Biochemist: The target is uridine kinase from Eubacteriales, with this sequence: MISQILQAIRSLPQDHPAVVAIDGRCASGKTTLAARLKQELHCPVFPLDDFFLRPEQRTPQRLAQPGGNVDYERFAQEVLLPWREGKPFFYRPYNCHTQAFDPAVWVSPGTLAIAEGSYSCHPAFWEQADLHLFLTVDPTVQQQRILARNGPEGWKVFQSKWIPLEERYFTAFSIPQRCELCFDTTNFSFK

The starting minibinder is: MTEQEFIDEIRRILKENPEERSRELEFLKSAVENPKENFLTDDPDVARALKKEAEELIREFEGQ

Backbone model:
């Protein structure tokens, strides 16, 4: 997996700041993969988890849209477009657990960045990524990983809310079918 | 954007959000102590400038 991804990255055009999007199912290992690539390539990682909607944006009409729970407008405007311009910028992570912004993050220009998280391949900014990865995992292993990570009460929320939202998004925009590279991590050991 | 422009933007946020000021200052202190989380740069001169400006900003708001 890693060697194939590194080879694909090395083949990317070098005439603009590049973006690799890592989309996929929750508990498929996206964060671990992004951390490994960050270590190998010395590149920033922009987590989609910092870009969920603020409370005032959560209208029924917005939440009914596939991927509508993500502030994909803000991610495009604050992160991906400035990254492509190749000048220093900043963005403000939103923490959905505290319902507050976290500290502003300074970003120096560079040659490669990773956008990581479910919804990283959203149609609103698909064209701002040069490589689209999709990570998946069998539902049984996904459940086991979420139980181990988040406990039984956390699993209930993922099962009833977060997983259905992701699956609706994947289906509506054919995300797994459109990504250039897809990996099944069911048999992977993450440690 | 320059390091000073970034710090000026944080100063503006601190001024406009007085209810969140203590929390924002604690975050800024954390960024100074562990810059790899908030100062995404491989340039040591940029990192040093950001840290220096952030420390001055912390002192400005805690000195009042």
């Amino acid at each position: 997996m890693i060697s194939q991804i590194l080879q694909a990255i090395r083949s990317l055009p070098q005439d603009h700041p590049a973006v690799v999007a890592i989309d996929g199912r929750c508990a498929s290992g996206k964060t671990t993969l992004a951390a490994r690539l960050k270590q190998e390539l010395h590149c920033p990682v922009f987590p989609l988890d910092d870009f969920f909607l603020r409370p005032e944006q959560r209208t029924p009409q917005r939440l009914a849209q596939p991927g509508g729970n993500v502030d994909y407008e803000r991610f495009a405007q604050e992160v991906l477009l400035p990254w492509r311009e190749g000048k220093p910028f900043f963005y403000r992570p939103y923490n959905c657990h505290t319902q507050a912004f976290d500290p502003a993050v300074w970003v120096s220009p560079g040659t490669l960045a990773i956008a990581e998280g479910s919804y990283s391949c959203h149609p609103a900014f698909w064209e701002q990524a040069d490589l689209h990865l999709f990570l998946t995992v069998d539902p049984t292993v996904q459940q086991q990983r979420i139980l181990a990570r988040n406990g039984p009460e956390g699993w209930k929320v993922f099962q009833s809310k977060w997983i259905p939202l992701e699956e609706r998004y994947f289906t509506a925009f054919s995300i797994p079918q459109r990504c250039e590279l897809c990996f099944d991590t069911t048999n992977f050991s993450f440690k | 954007m320059t390091e000073q422009e970034f710090i000026d933007e944080i100063r503006r946020i601190l001024k406009e959000n007085p209810e969140e000021r203590s929390r924002e200052l604690e975050f800024l202190k954390s960024a100074v102590e562990n810059p790899k989380e908030n100062f995404l740069t491989d340039d040591p001169d940029v990192a040093r400038a950001l840290k220096k400006e952030a420390e001055e900003l912390i002192r400005e708001f805690e000195g009042q």

Structural biologist: The structures and effects we discuss are predictions from a structural model, plausible but not measured.

Biochemist: Does Arg23Thr make this binder stickier to the target?

Structural biologist: No, it is predicted to be less sticky. Arg23, in the binder's second helix, only grazes the target's Ala100, Phe101 and Asp102, yet with threonine the model cannot place the binder reliably. Arginine's reach or its positive charge near Asp102 may help, though such light contacts leave the cause uncertain.

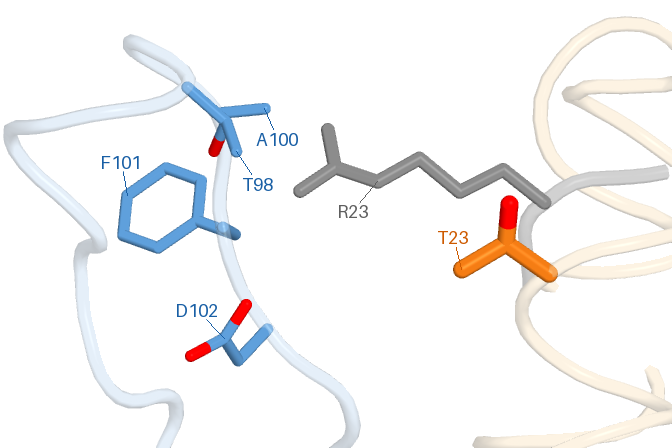
Arg23Thr beside the target's Ala100, Phe101 and Asp102, with the old side chain gray, the new one orange and target residues blue. These views use one predicted model apiece and draw its polar contacts as dashes; the discussion ignores those that don't recur across predictions.

Biochemist: How does Phe27Glu look for binding?

Structural biologist: Poor; predicted binding deteriorates sharply. Phe27, also in the second helix, rests against the target's Pro103, and the variant has no dependable binding mode. Aromatic rings stack well on proline, which a charged glutamate probably cannot imitate.

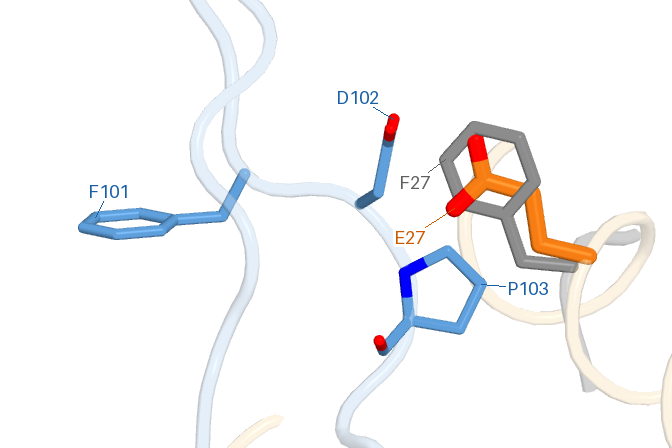
Phe27Glu, overlaid on the earlier pose, near the target's Phe101, Asp102 and Pro103.

Biochemist: Is the Leu40Thr variant a stronger binder than the working design?

Structural biologist: No, it is expected to be far weaker. Leu40 lies in a binder loop, with its side chain against the target's Val105 and Val107 and its backbone hydrogen-bonded to the backbones of Trp106 and Ser108. With threonine, the complex becomes uncertain. I infer that the shorter, more polar side chain covers the valines too poorly to hold that pairing in place.

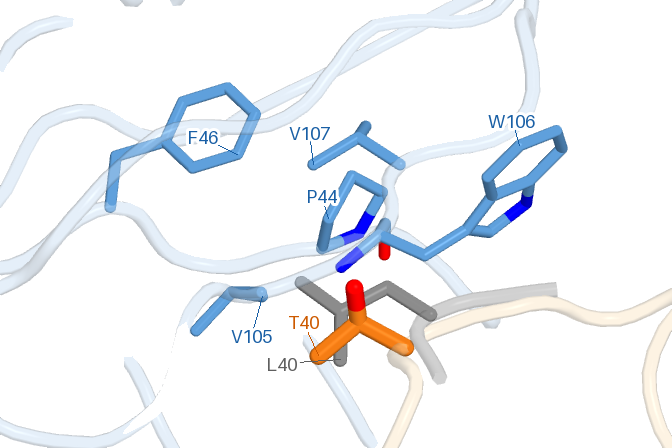
Leu40Thr, overlaid on the earlier pose, with the target's Pro44, Phe46, Val105, Trp106 and Val107.

Biochemist: How would Phe27Met change the binder's engagement with the target?

Structural biologist: It weakens modelled engagement greatly. The ring against the target's Pro103 is gone, and again no reliable arrangement emerges. Methionine is nonpolar but flexible, so hydrophobicity alone seems insufficient here.

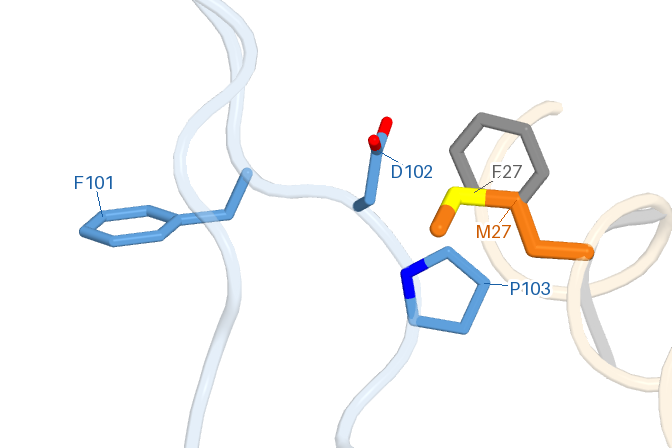
Phe27Met, overlaid on the earlier pose, near the target's Phe101, Asp102 and Pro103.

Biochemist: Assess whether Phe6Tyr damages binding to the target.

Structural biologist: It doesn't; predicted binding improves greatly. Phe6, in the binder's first helix, nestles against the target's Phe90, Ala104, Val105 and Trp106. Tyrosine keeps all of these but Val105 and adds a hydrogen bond to the backbone of Ala104. Its hydroxyl probably supplies a directional anchor while the ring preserves the packing. This variant becomes the working design.

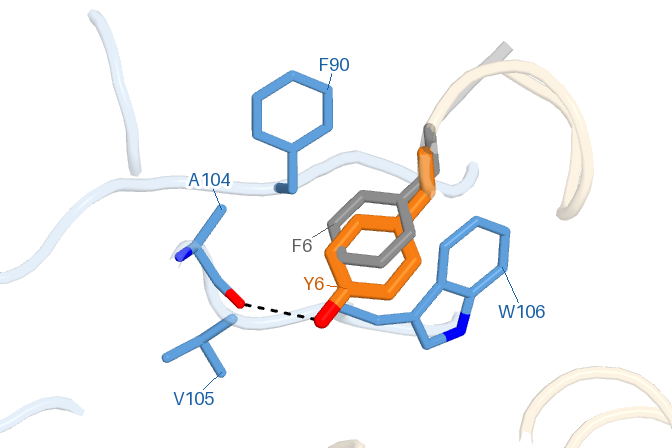
Phe6Tyr among the target's Phe90, Ala104, Val105 and Trp106.

Biochemist: In deciding what to keep, should we expect Glu24Arg to bind worse than the working design?

Structural biologist: Yes, far worse by prediction. Glu24, in the second helix, forms a salt bridge with the target's Arg92 and leans on Pro103. Arginine trades these for a hydrogen bond to the backbone of Phe101.

Elsewhere, the binder's Asn38 gains a backbone hydrogen bond with the target's Trp106, but Glu20 loses its salt bridge to Arg92, Arg23 its hydrogen bond to Phe101, and Phe39 its packing on Trp106. Reversing the charge opposite Arg92 seems to unsettle the surrounding interface.

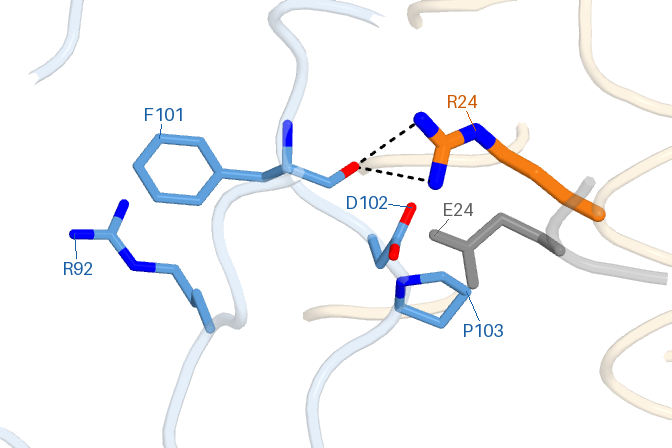
Glu24Arg with the target's Arg92, Phe101, Asp102 and Pro103.

Biochemist: Does Arg23Glu make the binder stickier?

Structural biologist: No, much less sticky in the model. In the working design, Arg23 hydrogen-bonds to the backbone of the target's Phe101, despite sitting near the like-charged Arg92. Glutamate touches Pro103, but loses that bond and brings its negative charge close to Asp102. Together with the threonine result, this suggests that a long, positive hydrogen-bond donor suits the position.

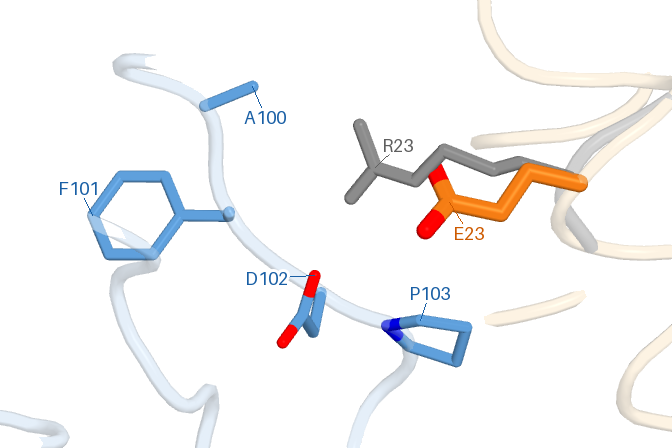
Arg23Glu beside the target's Ala100, Phe101, Asp102 and Pro103.

Biochemist: How does Tyr6Pro look for binding?

Structural biologist: Poor, with a steep predicted decline and no trustworthy placement of the binder. Proline can reproduce neither tyrosine's ring packing against the target's Phe90 and Trp106 nor its hydrogen bond to Ala104. It may also distort the first helix, since it lacks a backbone amide hydrogen.

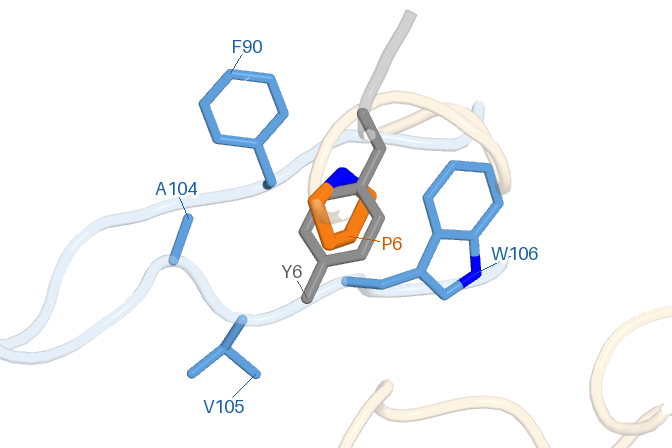
Tyr6Pro, overlaid on the earlier pose, among the target's Phe90, Ala104, Val105 and Trp106.

Biochemist: Is Glu20Val a stronger binder than the working design?

Structural biologist: No, it is computed to be much weaker. Glu20, in the second helix, makes the other salt bridge to the target's Arg92, whereas valine makes no lasting contact with the target. That arginine appears to favor having both acidic partners.

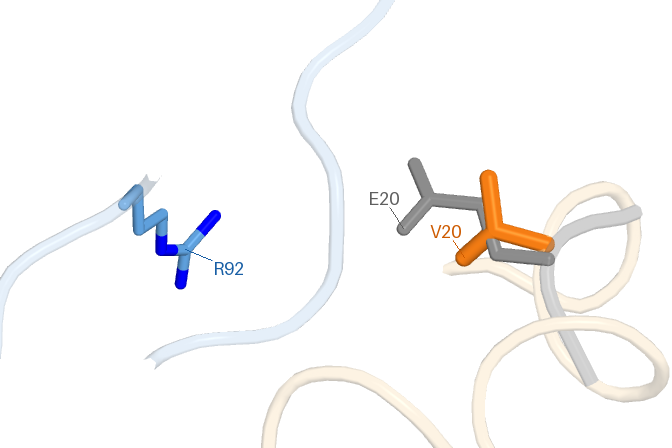
Glu20Val near the target's Arg92.

Biochemist: How would Glu3Phe change engagement with the target?

Structural biologist: It markedly weakens predicted engagement. Glu3, in the first helix, lies against the target's Trp106, and so does phenylalanine. Meanwhile, the binder's Met1 loses contact with the target's Pro88. The bulky ring might disturb the start of the chain, but the contacts don't fully explain so large a drop.

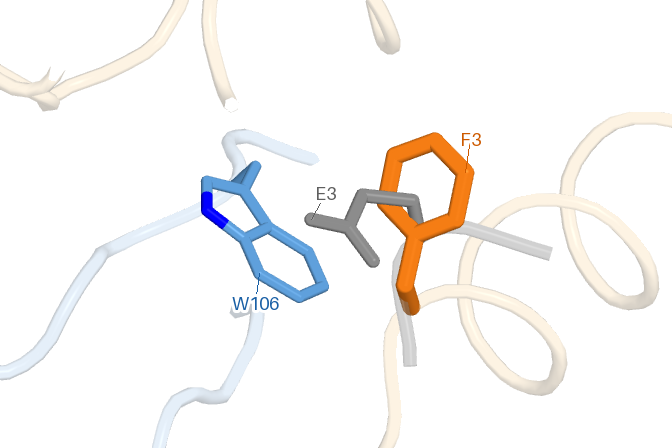
Glu3Phe against the target's Trp106.

Biochemist: Assess whether Leu50Phe damages binding.

Structural biologist: It does; modelled binding suffers badly. Leu50, in the binder's third helix, is one of several side chains gathered around the target's Trp106. With phenylalanine, the model finds no convincing complex. A larger, rigid ring probably crowds a space that leucine already fits.

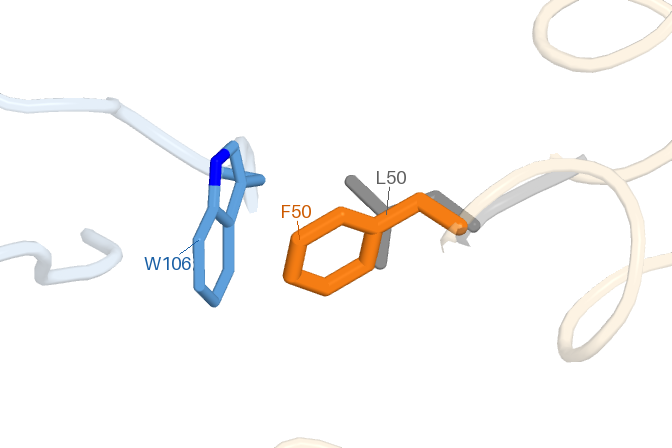
Leu50Phe, overlaid on the earlier pose, beside the target's Trp106.

Biochemist: Should Asn38Gln bind worse than the working design?

Structural biologist: No, it should bind about the same. In the working design, this binder loop residue only brushes the target's Val105, and glutamine does likewise. Lengthening the side chain by one carbon seems to matter little with so slight a contact. Asparagine stays.

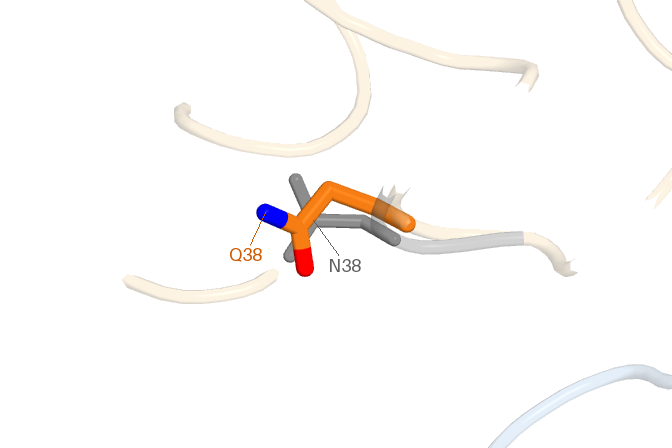
Asn38Gln, with no target residue close enough to be drawn.

Biochemist: Does Phe27Leu make the binder stickier?

Structural biologist: No, it is predicted to be far less sticky. With leucine replacing the ring on the target's Pro103, the binder's placement is again unresolved. Glutamate, methionine and leucine all fall well short, which suggests that the flat aromatic face matters, whether for covering the proline or for supporting the binder's own fold.

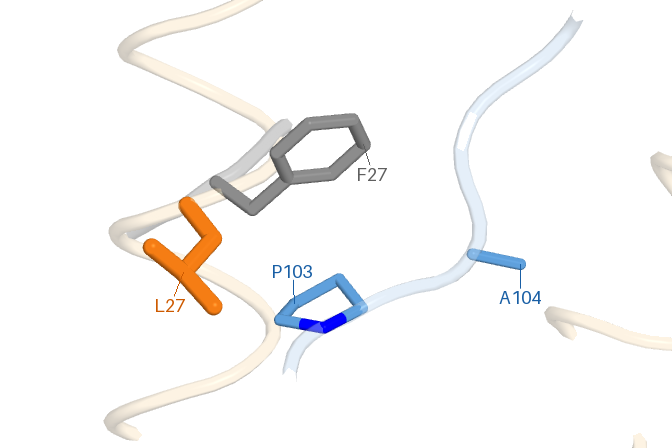
Phe27Leu, overlaid on the earlier pose, near the target's Pro103 and Ala104.

Biochemist: How does Met1Arg look for binding?

Structural biologist: Poor; computed binding falls substantially. Met1, at the binder's amino terminus, lies across the target's Pro88, Phe89, Phe90 and Trp106. Arginine keeps no stable contact there. The binder's Thr2 moves against Pro88 and Trp106, but apparently cannot compensate. This nonpolar patch likely suits methionine's pliable, oily side chain better than a charged one.

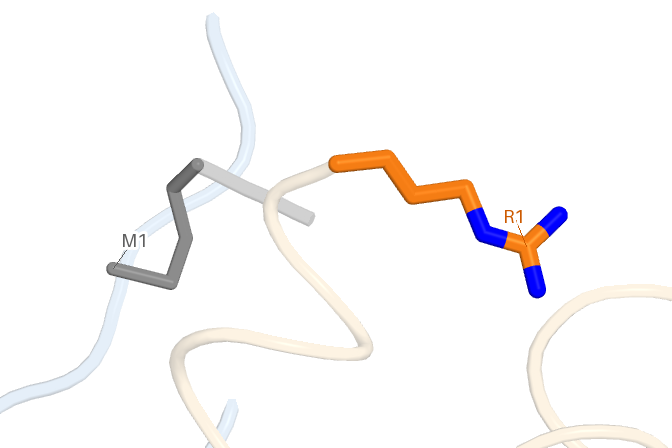
Met1Arg, with the old binder overlaid on the new pose and no target residue close enough to be drawn.

Biochemist: Is Asp42Asn a stronger binder than the working design?

Structural biologist: Yes, it is predicted to be stronger. The binder's Asp42, in the same loop as Leu40, hardly reaches the target's His42, while asparagine hydrogen-bonds to that residue's backbone. The two side chains are similar in size, but the amide can donate a hydrogen bond and the carboxylate cannot, which plausibly explains the gain. The working design now carries both Phe6Tyr and Asp42Asn.

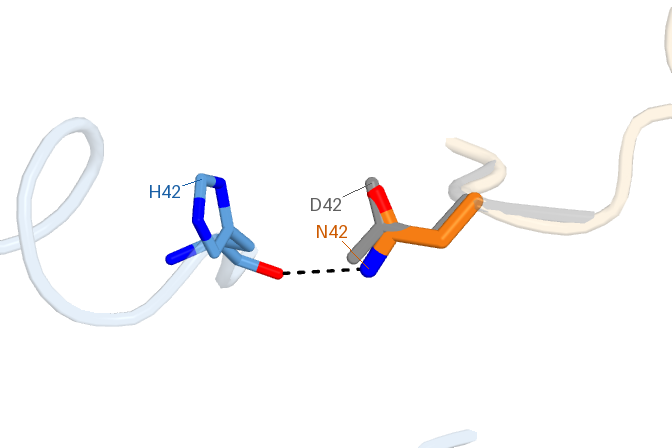
Asp42Asn beside the target's His42.

Biochemist: How would Tyr6Ile change engagement with the target?

Structural biologist: It weakens expected engagement severely, leaving no well-defined complex. Isoleucine has no aromatic ring to set against the target's Phe90 and Trp106, and no hydroxyl for the backbone of Ala104. The variants at this position suggest that the ring provides the fit and the hydroxyl improves on it.

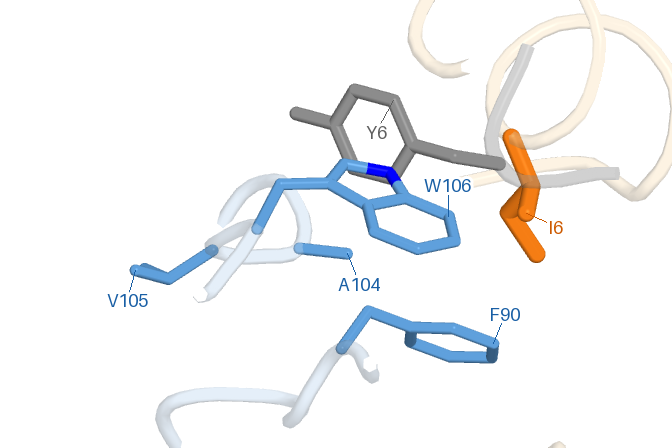
Tyr6Ile among the target's Phe90, Ala104, Val105 and Trp106.

Biochemist: Which design comes out best overall?

Structural biologist: The one with Phe6Tyr + Asp42Asn. Its interface is modelled with confidence, and it is predicted to bind far better than the starting design. Its sequence is: MTEQEYIDEIRRILKENPEERSRELEFLKSAVENPKENFLTNDPDVARALKKEAEELIREFEGQ

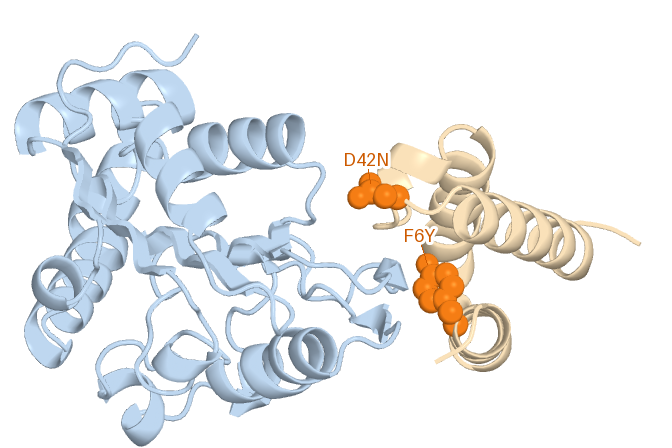
The whole final complex, with the target pale blue, the binder pale orange and the side chains that differ from the start as orange spheres.

Biochemist: What does this target want from a binder?

Structural biologist: The predictions favor close nonpolar packing around the target's Phe90 and Trp106. The binder supplies this with a flexible methionine at position 1, tyrosine at 6 and leucine at 50, with Glu3, Glu9, Phe39 and Val46 alongside. The binder's Leu40 covers the target's Pro44, Phe46, Val105 and Val107 while pairing with its backbone, and Phe27 offers an aromatic face to Pro103.

Around that packing, they favor well-matched polar groups: glutamates at binder positions 20 and 24 for the target's Arg92, and arginine at 23 beside the loop bearing Asp102. Both gains come from small changes that add a hydrogen bond to the target's backbone, Tyr6 to Ala104 and Asn42 to His42. Position 38 accepts either asparagine or glutamine.

They argue against removing the rings at 6 and 27, putting phenylalanine at 3 or 50, placing arginine at 1 or threonine at 40, and removing or reversing the charges at 20, 23 and 24.